# Side-chain swaps in an antibody Fv against ribosomal protein L14E

The starting design is an antibody Fv modelled against L14E, a protein of the large ribosomal subunit, from Eubacteriales. All structures and binding changes here are computed, and none is measured in the lab.

Target: MAEYKVGSLVRSLAGHDKDSFFIITEETPEYVYLSDGKLRPVEKPKKKKKKHVQPTHFSEAGLTEAILAGRPTVNEEIRLFIRNWKKEREI

Starting design: VH: QVQLVQSGAEVKKPGASVKLSCKASGYDSTNYNIHWVRQAPGQSLEWLGWIHIGYDVPQYSQKFQDRVTITRDTSARTSYMELSSLRSGDTAVYFCARVEIGTGRLIMEYWGKGTLVTVSS VL: DIQMTQSPDSLAVSLGERATINCKSSQSLYDSGNQKNYLAWYQQKPGQPPKVLIYWASTRFSGVPDRFSASGSGTDFTLTISSLQAADVAVYYCHQSFSKSWTFGQGTKVEIK

Computed backbone of the complex, before any changes:
């Protein structure tokens, strides 16, 4: 099974946000909580079943630490990570 | 309803180590951090560090990073704090506290009762 | 580390009178992105763990009486007890959670004159 840990980048597989990218901010056995740092800030995450997201297997240890700490700057860090990741892959 | 239950008082000699425990109960979420804070007799509060209960990603106070180790057992909902190379200045009450991550408040909302550690020769 | 300095170190106030405690940080605690100051106030009575009174500089925690109020932004913060009661005899700490390393002020002991 693909890893769904906090700080991992995933793509939505269903709903009106299909194909959008998010960072996992919380994990439970069945669900993940998702943030893009803008429309879905960490304070207002989107809850999805794990089967409705596709793991990309990309993460960054510094971002994971920021999320786990709840640091004030975490929404900005999420936005920058997603933006830079997409840019590097011409998405 | 959240409770933090800490291990009992300890008496140690200089140079020894102590390992304290802090068990969280009363809620099934693992989206929280356990912080460790100490208070020497008559002194102010001193932050030691924290760990997320679900992940082994501790953060330490610069002052204590060479002597403190904070770990967790997620299934037991328990955090451990070990302080090595004890000296008389380490005599204090050691508290654990729980911080809920999802609220954005970044406050120590729930506290254990504290564990007295006495370091004497 | 961000240093937190409280004044005064101790304060004696008559019952029913106003108590004011100041806290200064060596760096700003304000995050412009979410418009919050990461400054909290804790009360500690003898033999007890601290208990949170105020977070985000001015927001009362649930169950805290409204005689407790707080204000401030950036580096300068104030806790006020508008009408001191016997139950308010305690040590009060300011605390910052803005940086990676959290720090407390040295504490202010409040007692009845």
């Amino acid at each position: 099974m693909a890893e769904y840990k906090v700080g991992s980048l995933v793509r939505s597989l269903a709903g009106h946000d299909k194909d959008s990218f998010f960072i996992i901010t919380e994990e439970t056995p069945e669900y993940v909580y998702l943030s893009d740092g803008k429309l879905r800030p960490v304070e207002k995450p989107k809850k999805k079943k794990k089967k409705h997201v596709q793991p990309t297997h990309f993460s960054e240890a510094g971002l994971t630490e920021a999320i786990l700490a709840g640091r004030p700057t975490v929404n900005e860090e999420i936005r920058l990570f997603i933006r830079n990741w997409k840019k590097e892959r011409e998405i | 309803q959240v409770q933090l239950v800490q291990s009992g008082a300890e008496v140690k000699k200089p140079g020894a180590s102590v390992k304290l425990s802090c068990k969280a109960s009363g809620y099934d979420s693992t989206n929280y951090n356990i912080h460790w804070v100490r208070q020497a007799p008559g002194q102010s509060l001193e932050w030691l560090g924290w760990i997320h209960i679900g992940y082994d990603v501790p953060q330490y106070s610069q002052k204590f990073q060479d002597r403190v180790t904070i770990t967790r057992d997620t299934s037991a909902r328990t955090s451990y704090m070990e302080l090595s190379s004890l000296r008389s200045g380490d005599t204090a009450v050691y508290f654990c506290a729980r911080v809920e991550i999802g609220t954005g408040r970044l406050i120590m909302e729930y506290w254990g009762k504290g564990t007295l550690v006495t370091v004497s020769s | 580390d961000i240093q937190m300095t409280q004044s005064p170190d101790s304060l004696a106030v008559s019952l029913g009178e106003r108590a004011t405690i100041n806290c200064k940080s060596s760096q700003s605690l304000y995050d412009s992105g979410n418009q919050k100051n990461y400054l909290a106030w804790y009360q500690q009575k003898p033999g007890q763990p601290p208990k949170v009174l105020i977070y985000w500089a001015s927001t009362r925690f649930s169950g805290v009486p409204d005689r407790f109020s707080a204000s401030g932004s950036g580096t300068d913060f104030t806790l006020t007890i508008s009408s001191l009661q016997a139950a308010d005899v305690a040590v009060y700490y300011c605390h910052q959670s803005f940086s990676k390393s959290w720090t407390f002020g040295q504490g202010t002991k409040v007692e009845i004159k």

Binder residues carry the prefix H: for the heavy chain or L: for the light chain, and target residues carry none. Numbering runs sequentially along each chain and follows no antibody scheme.

The heavy chain gathers around Leu68, on a target helix. From CDR-H2, H:Trp50, H:His52, H:Tyr55 and H:Val57 pack against this leucine, while H:Asn33 of CDR-H1 hydrogen-bonds to its backbone. H:Tyr55 also reaches Lys5, Val6 and Glu27, and H:Asn31 hydrogen-bonds to Glu26 on a strand. The loop after the helix, Gly70 to Pro72, meets H:Leu106, L:Asp31, L:Tyr38 and L:Lys100.

Each trial modifies the incumbent, the best design so far, and is compared with it.

## Trial 1: L:Y38V/L:K100S

Against the target, the L:Y38V/L:K100S variant is predicted to perform far worse than the incumbent. In the starting design, L:Tyr38 of CDR-L1 packs against Pro72, and L:Lys100 of CDR-L3 lies against the similarly charged Arg71. The variant has no reliable pose. Serine removes a potential repulsion, but both swaps shorten side chains that touch the loop. Lost packing may be the cost, though neither swap is tested alone.

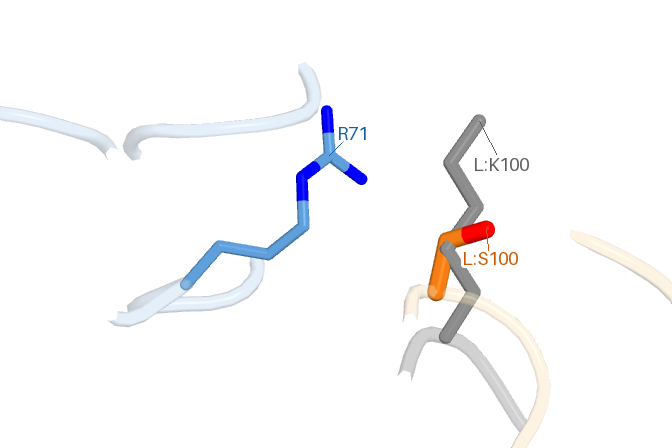
L:K100S beside Arg71, with the old side chain in gray, the new one in orange and target residues in blue. Dashes in these pictures mark polar contacts in a single prediction; some don't hold up in repeat predictions, and the text doesn't count them.

## Trial 2: H:N31K

Introduced into the incumbent, H:N31K produces a large loss in predicted binding. H:Asn31 rests against Glu26 and hydrogen-bonds to it. Lysine could in principle form a salt bridge there, yet the model cannot place the variant with confidence. The site may need asparagine's short reach and neutral amide more than it needs an opposite charge.

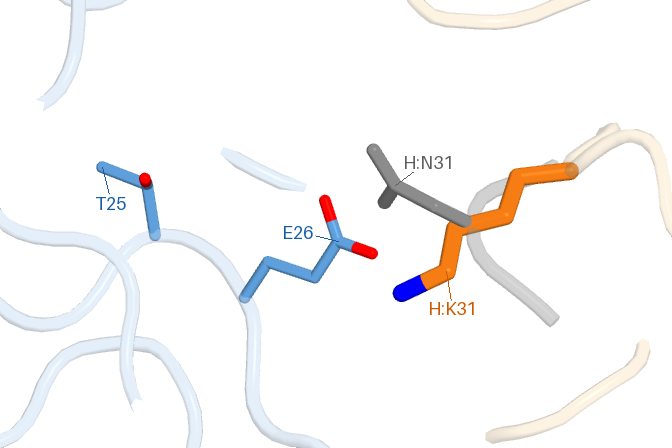
H:N31K with Thr25 and Glu26 of the target.

## Trial 3: H:Y55V/L:D31I

Flag on H:Y55V/L:D31I: possible no-op for predicted affinity. H:Val55 keeps the contact with Leu68 but gives up tyrosine's packing on Lys5 and Val6, along with its hydrogen bonds to the Val6 backbone and Glu27. L:Ile31 sits against Pro72, as the aspartate did. Either the lost contacts matter little, or a nonpolar neighbor for the proline compensates. The incumbent stays.

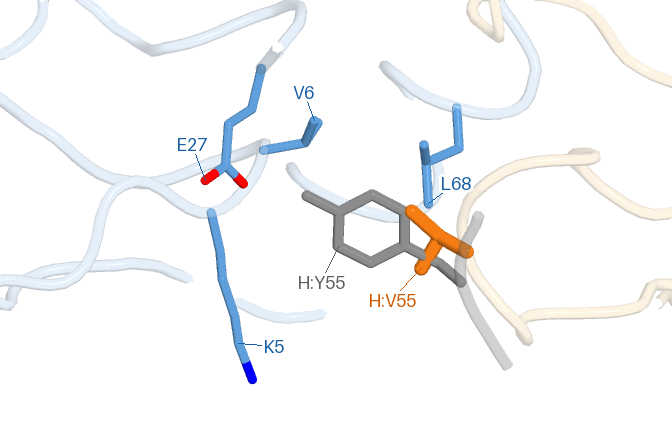
H:Y55V with Lys5, Val6, Glu27 and Leu68 of the target.

## Trial 4: H:H52W/L:N34I

Against the target, the H:H52W/L:N34I variant performs far worse than the incumbent in the prediction. H:His52 belongs to the cluster around Leu68, whereas L:Asn34 of CDR-L1 only grazes Pro72. No dependable pose emerges after the swaps. Tryptophan may be too bulky for the cluster, but the light-chain change could also be responsible.

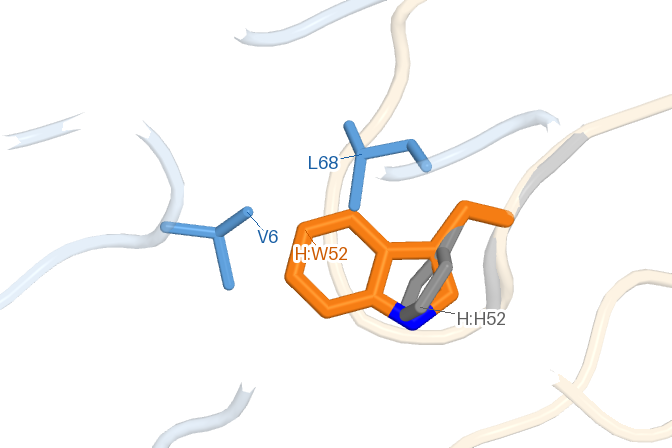
H:H52W laid onto the earlier design's pose, with target residues Val6 and Leu68.

## Trial 5: H:N33M

Relative to the incumbent, H:N33M makes the modelled interaction weaker. Methionine touches Ala69 but cannot replace asparagine's hydrogen bond to the Leu68 backbone. H:Tyr55 also loses its packing on Lys5 and its hydrogen bonds to Val6 and Glu27. The short polar side chain at H:33 appears to help position the neighboring loop on the target.

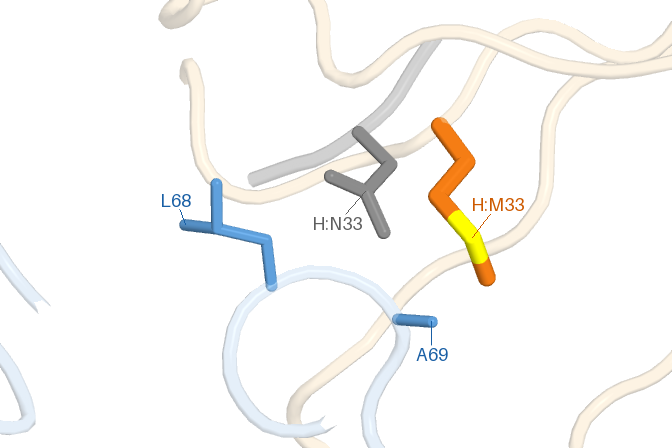
H:N33M with Leu68 and Ala69 of the target.

## Trial 6: H:Y55W

For H:Y55W against the target, the prediction is a regression from the incumbent. Tryptophan covers Lys5, Val6 and Leu68, as tyrosine does, but the hydrogen bonds to the Val6 backbone and Glu27 disappear. In this background, the larger ring seems to add too little to pay for the missing hydroxyl.

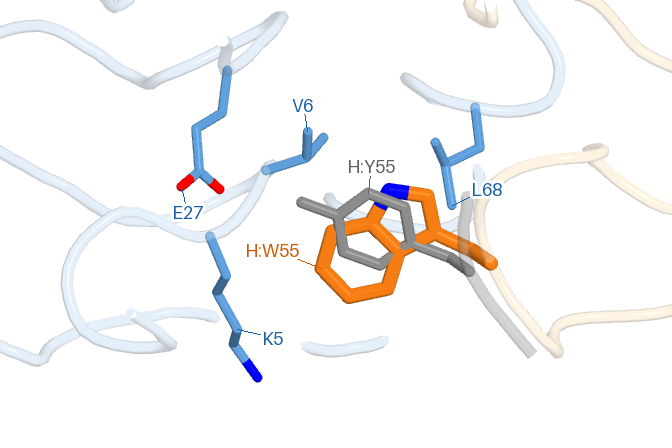
H:Y55W with Lys5, Val6, Glu27 and Leu68 of the target.

## Trial 7: L:F98P

Against the target, the L:F98P variant is expected to perform on par with the incumbent. L:Phe98 of CDR-L3 makes only glancing contact with Pro72, and proline makes equally faint contact with Arg71. The like-charge approach of L:Lys100 to Arg71 also goes, with no net benefit. Position L:98 seems peripheral in this pose, and the swap is not kept.

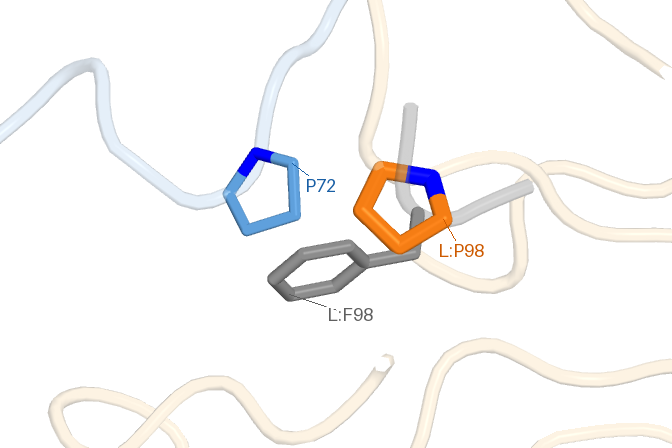
L:F98P near Pro72 of the target.

## Trial 8: H:N31E/L:Y38W

Introduced into the incumbent, H:N31E/L:Y38W produces a steep drop in computed binding. The model finds no convincing pose. Glutamate puts a negative charge where asparagine bonded to Glu26, and tryptophan enlarges the ring that lay against Pro72. Either could be harmful. Since lysine also fares badly at H:31, repulsion alone is unlikely to explain that position, and length or hydrogen-bond geometry may matter.

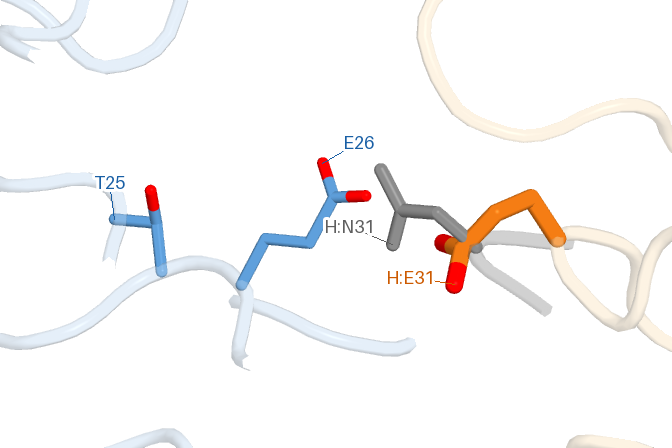
H:N31E with Thr25 and Glu26 of the target.

## Trial 9: H:P58A

Flag on H:P58A: a predicted affinity gain. Neither proline nor alanine at this CDR-H2 position touches the target consistently, and H:Trp50 actually loses its contact with Leu68. The contacts therefore do not explain the gain. Removing proline's backbone constraint might let the loop settle more comfortably. This variant becomes the incumbent.

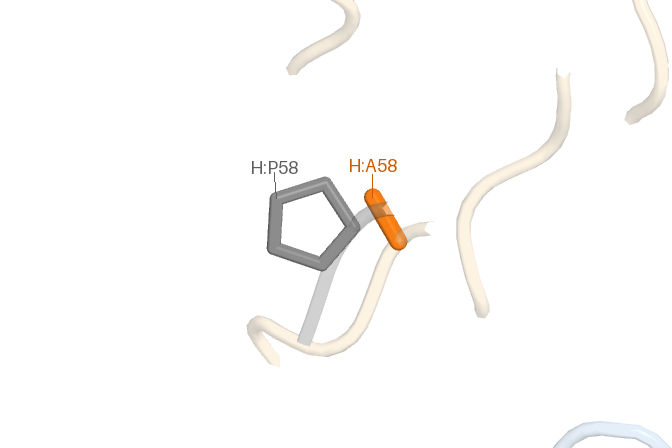
H:P58A, with no target residue close enough to be drawn.

## Trial 10: H:W50Y/H:V57T

Against the target, the H:W50Y/H:V57T variant performs on par with the incumbent in the model. H:Tyr50 takes over the packing on Ala69, H:Thr57 takes over that on Leu68, and H:Ile101 picks up a contact with Gly70. One ring replaces another, and threonine has much the same shape as valine, which probably explains the tolerance. Neither swap is carried forward.

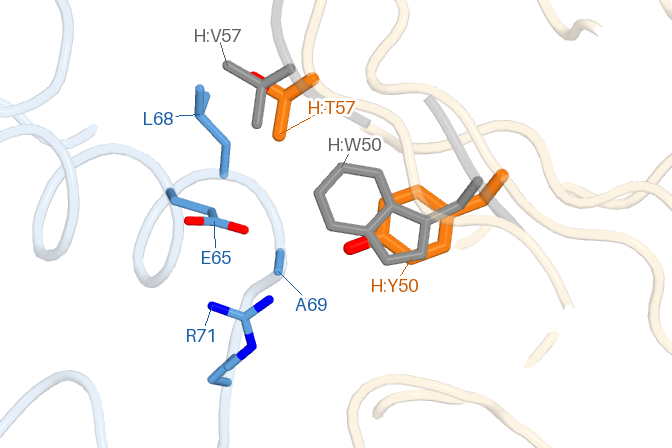
H:V57T and H:W50Y with Glu65, Leu68, Ala69 and Arg71 of the target.

## Trial 11: H:I101W/L:D31E

Relative to the incumbent, H:I101W/L:D31E makes the predicted interaction stronger. In CDR-H3, H:Ile101 packs against Leu68 alone. Tryptophan keeps that contact, extends to Thr25 and Glu26, and hydrogen-bonds to the Ile67 backbone. Its broad ring and NH donor seem well suited to bridging strand and helix. L:Glu31 preserves the contact with Pro72.

Elsewhere, H:Trp50 regains Leu68, H:Gln59 hydrogen-bonds to Arg71, and L:Phe98 settles onto Pro72. H:Asn31 stops packing against Glu26 but keeps its hydrogen bond. The tryptophan makes the more visible change, though its share of the gain is not isolated. Both swaps enter the incumbent.

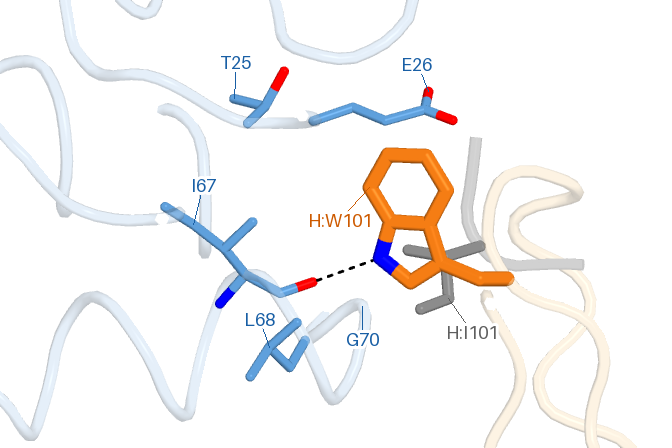
H:I101W with Thr25, Glu26, Ile67, Leu68 and Gly70 of the target.

## Trial 12: H:Y55W/L:F98Y

For H:Y55W/L:F98Y against the target, the prediction is an improvement on the incumbent. By now H:Tyr55 contacts only Val6 and Leu68, with a hydrogen bond to the Val6 backbone. Tryptophan gives up that bond and adds packing on Ala2 and Lys5. L:Tyr98 keeps an aromatic ring against Pro72.

H:Y55W alone was unfavorable in trial 6. Here it has no Glu27 bond to lose and gains new surface, which may shift the balance, although L:F98Y could also account for the improvement. Both swaps are carried forward.

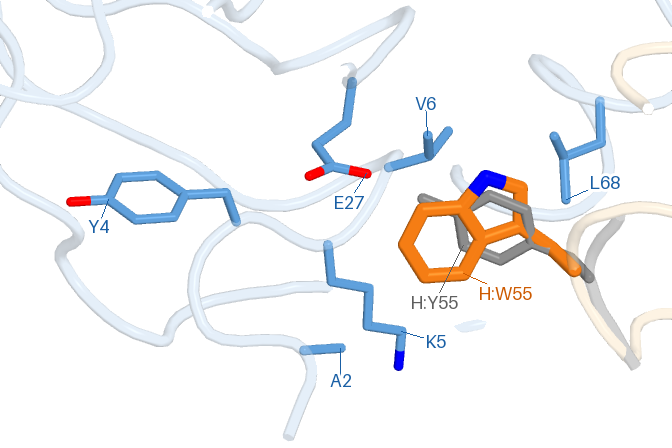
H:Y55W with Ala2, Tyr4, Lys5, Val6, Glu27 and Leu68 of the target.

## Trial 13: H:V57E/H:W101N

Against the target, the H:V57E/H:W101N variant is computed to perform worse than the incumbent. H:Glu57 retains valine's packing on Glu65 and Leu68 but brings a negative charge close to Glu65. H:Asn101 hydrogen-bonds to the Leu68 backbone in place of Ile67, and forfeits tryptophan's packing on Thr25, Glu26 and Leu68. H:Asn31 packs against Glu26 again. Repulsion and reduced burial are both plausible causes of the loss.

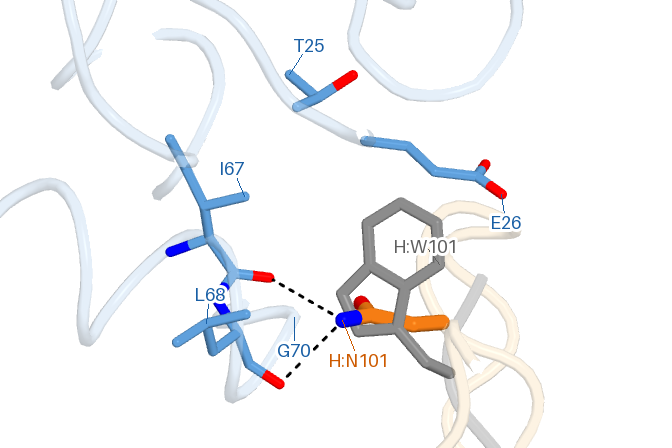
H:W101N with Thr25, Glu26, Ile67, Leu68 and Gly70 of the target.

## Trial 14: H:N33L/H:A58P

Introduced into the incumbent, H:N33L/H:A58P produces a large loss in modelled binding. Like methionine before it, H:Leu33 trades the Leu68 backbone hydrogen bond for contact with Ala69. H:Trp101 gains a bond to that backbone but loses its packing on Glu26. The restored H:Pro58 still has no stable target contact. Both swaps run against the earlier single-swap results, so both may contribute.

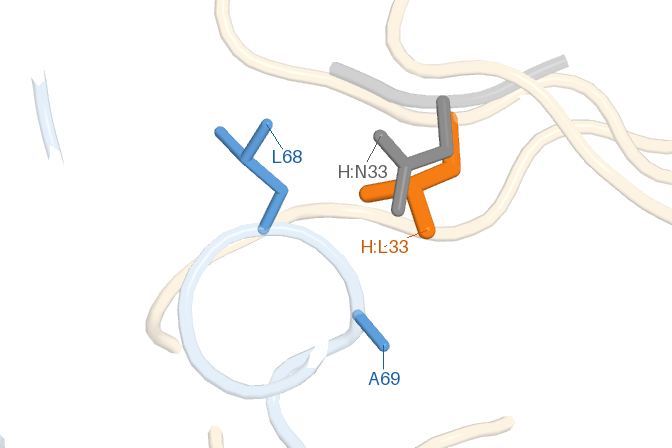
H:N33L with Leu68 and Ala69 of the target.

## Trial 15: L:S97W

Flag on L:S97W: a large predicted affinity loss. L:Ser97 of CDR-L3 just brushes Pro72, and tryptophan makes no lasting target contact at all. The changes appear in CDR-H3, where H:Trp101 loses its Ile67 hydrogen bond and H:Leu106 loses Pro72. The added bulk probably displaces that neighboring loop.

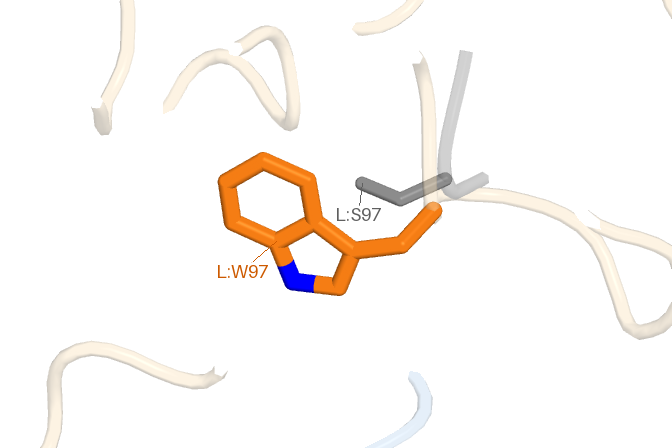
L:S97W, with no target residue near enough to be drawn.

## Trial 16: H:L106D

Against the target, the H:L106D variant is expected to perform far worse than the incumbent. H:Leu106 of CDR-H3 lies across Gly70 and Pro72, and with aspartate there the pose becomes uncertain. Glycine and proline offer no side-chain partner for a carboxylate, so the swap likely replaces nonpolar packing with a charge that is costly to bury.

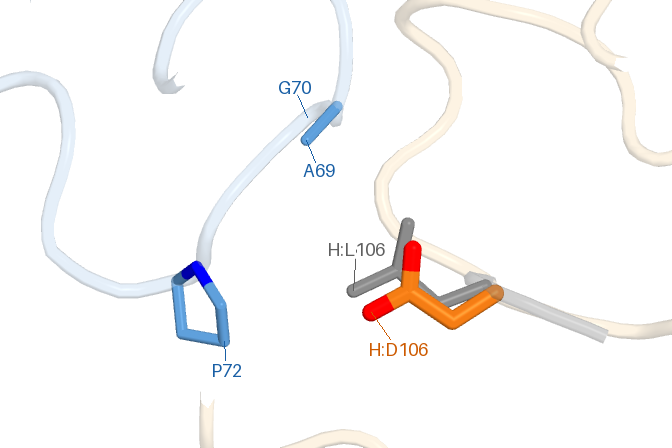
H:L106D laid onto the earlier design's pose, with target residues Ala69, Gly70 and Pro72.

## Trial 17: H:N31Y/L:Y98A

Relative to the incumbent, H:N31Y/L:Y98A makes the computed interaction much weaker. H:Tyr31 packs against Val6 and Glu26 and bonds to the Glu27 backbone, but asparagine's hydrogen bond to Glu26 is gone. L:Ala98 hardly reaches Pro72, which the tyrosine ring covered. The new contacts evidently do not make up for what is lost, and the blame cannot be divided between the swaps.

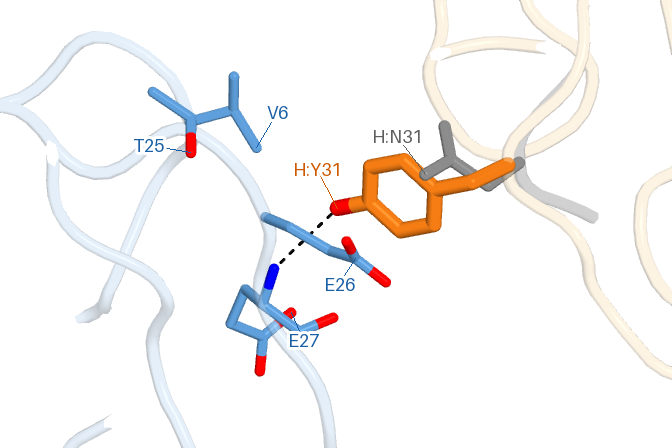
H:N31Y with Val6, Thr25, Glu26 and Glu27 of the target.

## The resulting design

The best design overall comes from trial 12 and carries H:Y55W/H:P58A/H:I101W/L:D31E/L:F98Y. It is predicted to bind far better than the starting design, and its interface is modelled with confidence.

Final design: VH: QVQLVQSGAEVKKPGASVKLSCKASGYDSTNYNIHWVRQAPGQSLEWLGWIHIGWDVAQYSQKFQDRVTITRDTSARTSYMELSSLRSGDTAVYFCARVEWGTGRLIMEYWGKGTLVTVSS VL: DIQMTQSPDSLAVSLGERATINCKSSQSLYESGNQKNYLAWYQQKPGQPPKVLIYWASTRFSGVPDRFSASGSGTDFTLTISSLQAADVAVYYCHQSYSKSWTFGQGTKVEIK

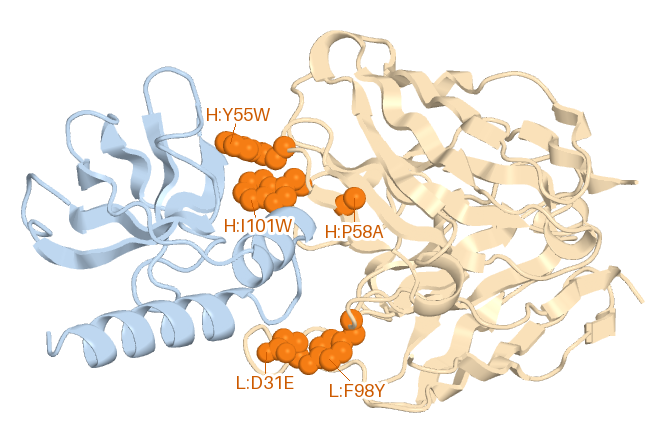
The whole final complex, with the target in pale blue, the binder in pale orange and the side chains that differ from the start as orange spheres.

## What this target wants from a binder

The predictions favor enclosing Leu68 with rings and compact neutral side chains at H:50, H:52, H:55, H:57 and H:101, while H:Asn33 bonds to its backbone. Tryptophan at H:101 links the helix to Thr25 and Glu26, although it arrived with a second swap. Tryptophan at H:55 is favored only in the later background, paired with L:Tyr98. Position H:31 does best with a short, neutral hydrogen-bonding partner for Glu26, and H:58 does better with alanine than with proline.

On the Gly70 to Pro72 loop, the predictions favor nonpolar cover from H:Leu106, with the rings of L:Tyr38 and L:Tyr98 against the proline. H:Gln59 provides a neutral partner for Arg71. Position L:31 appears tolerant, keeping its Pro72 contact as aspartate, glutamate or isoleucine.

The clearest things to avoid, each tested alone, are lysine at H:31, a nonpolar replacement for H:Asn33, aspartate at H:106 and a bulky ring at L:97. Paired swaps also suggest caution about enlarging H:His52, replacing L:Tyr38, shrinking H:Trp101 or placing an acid beside Glu65.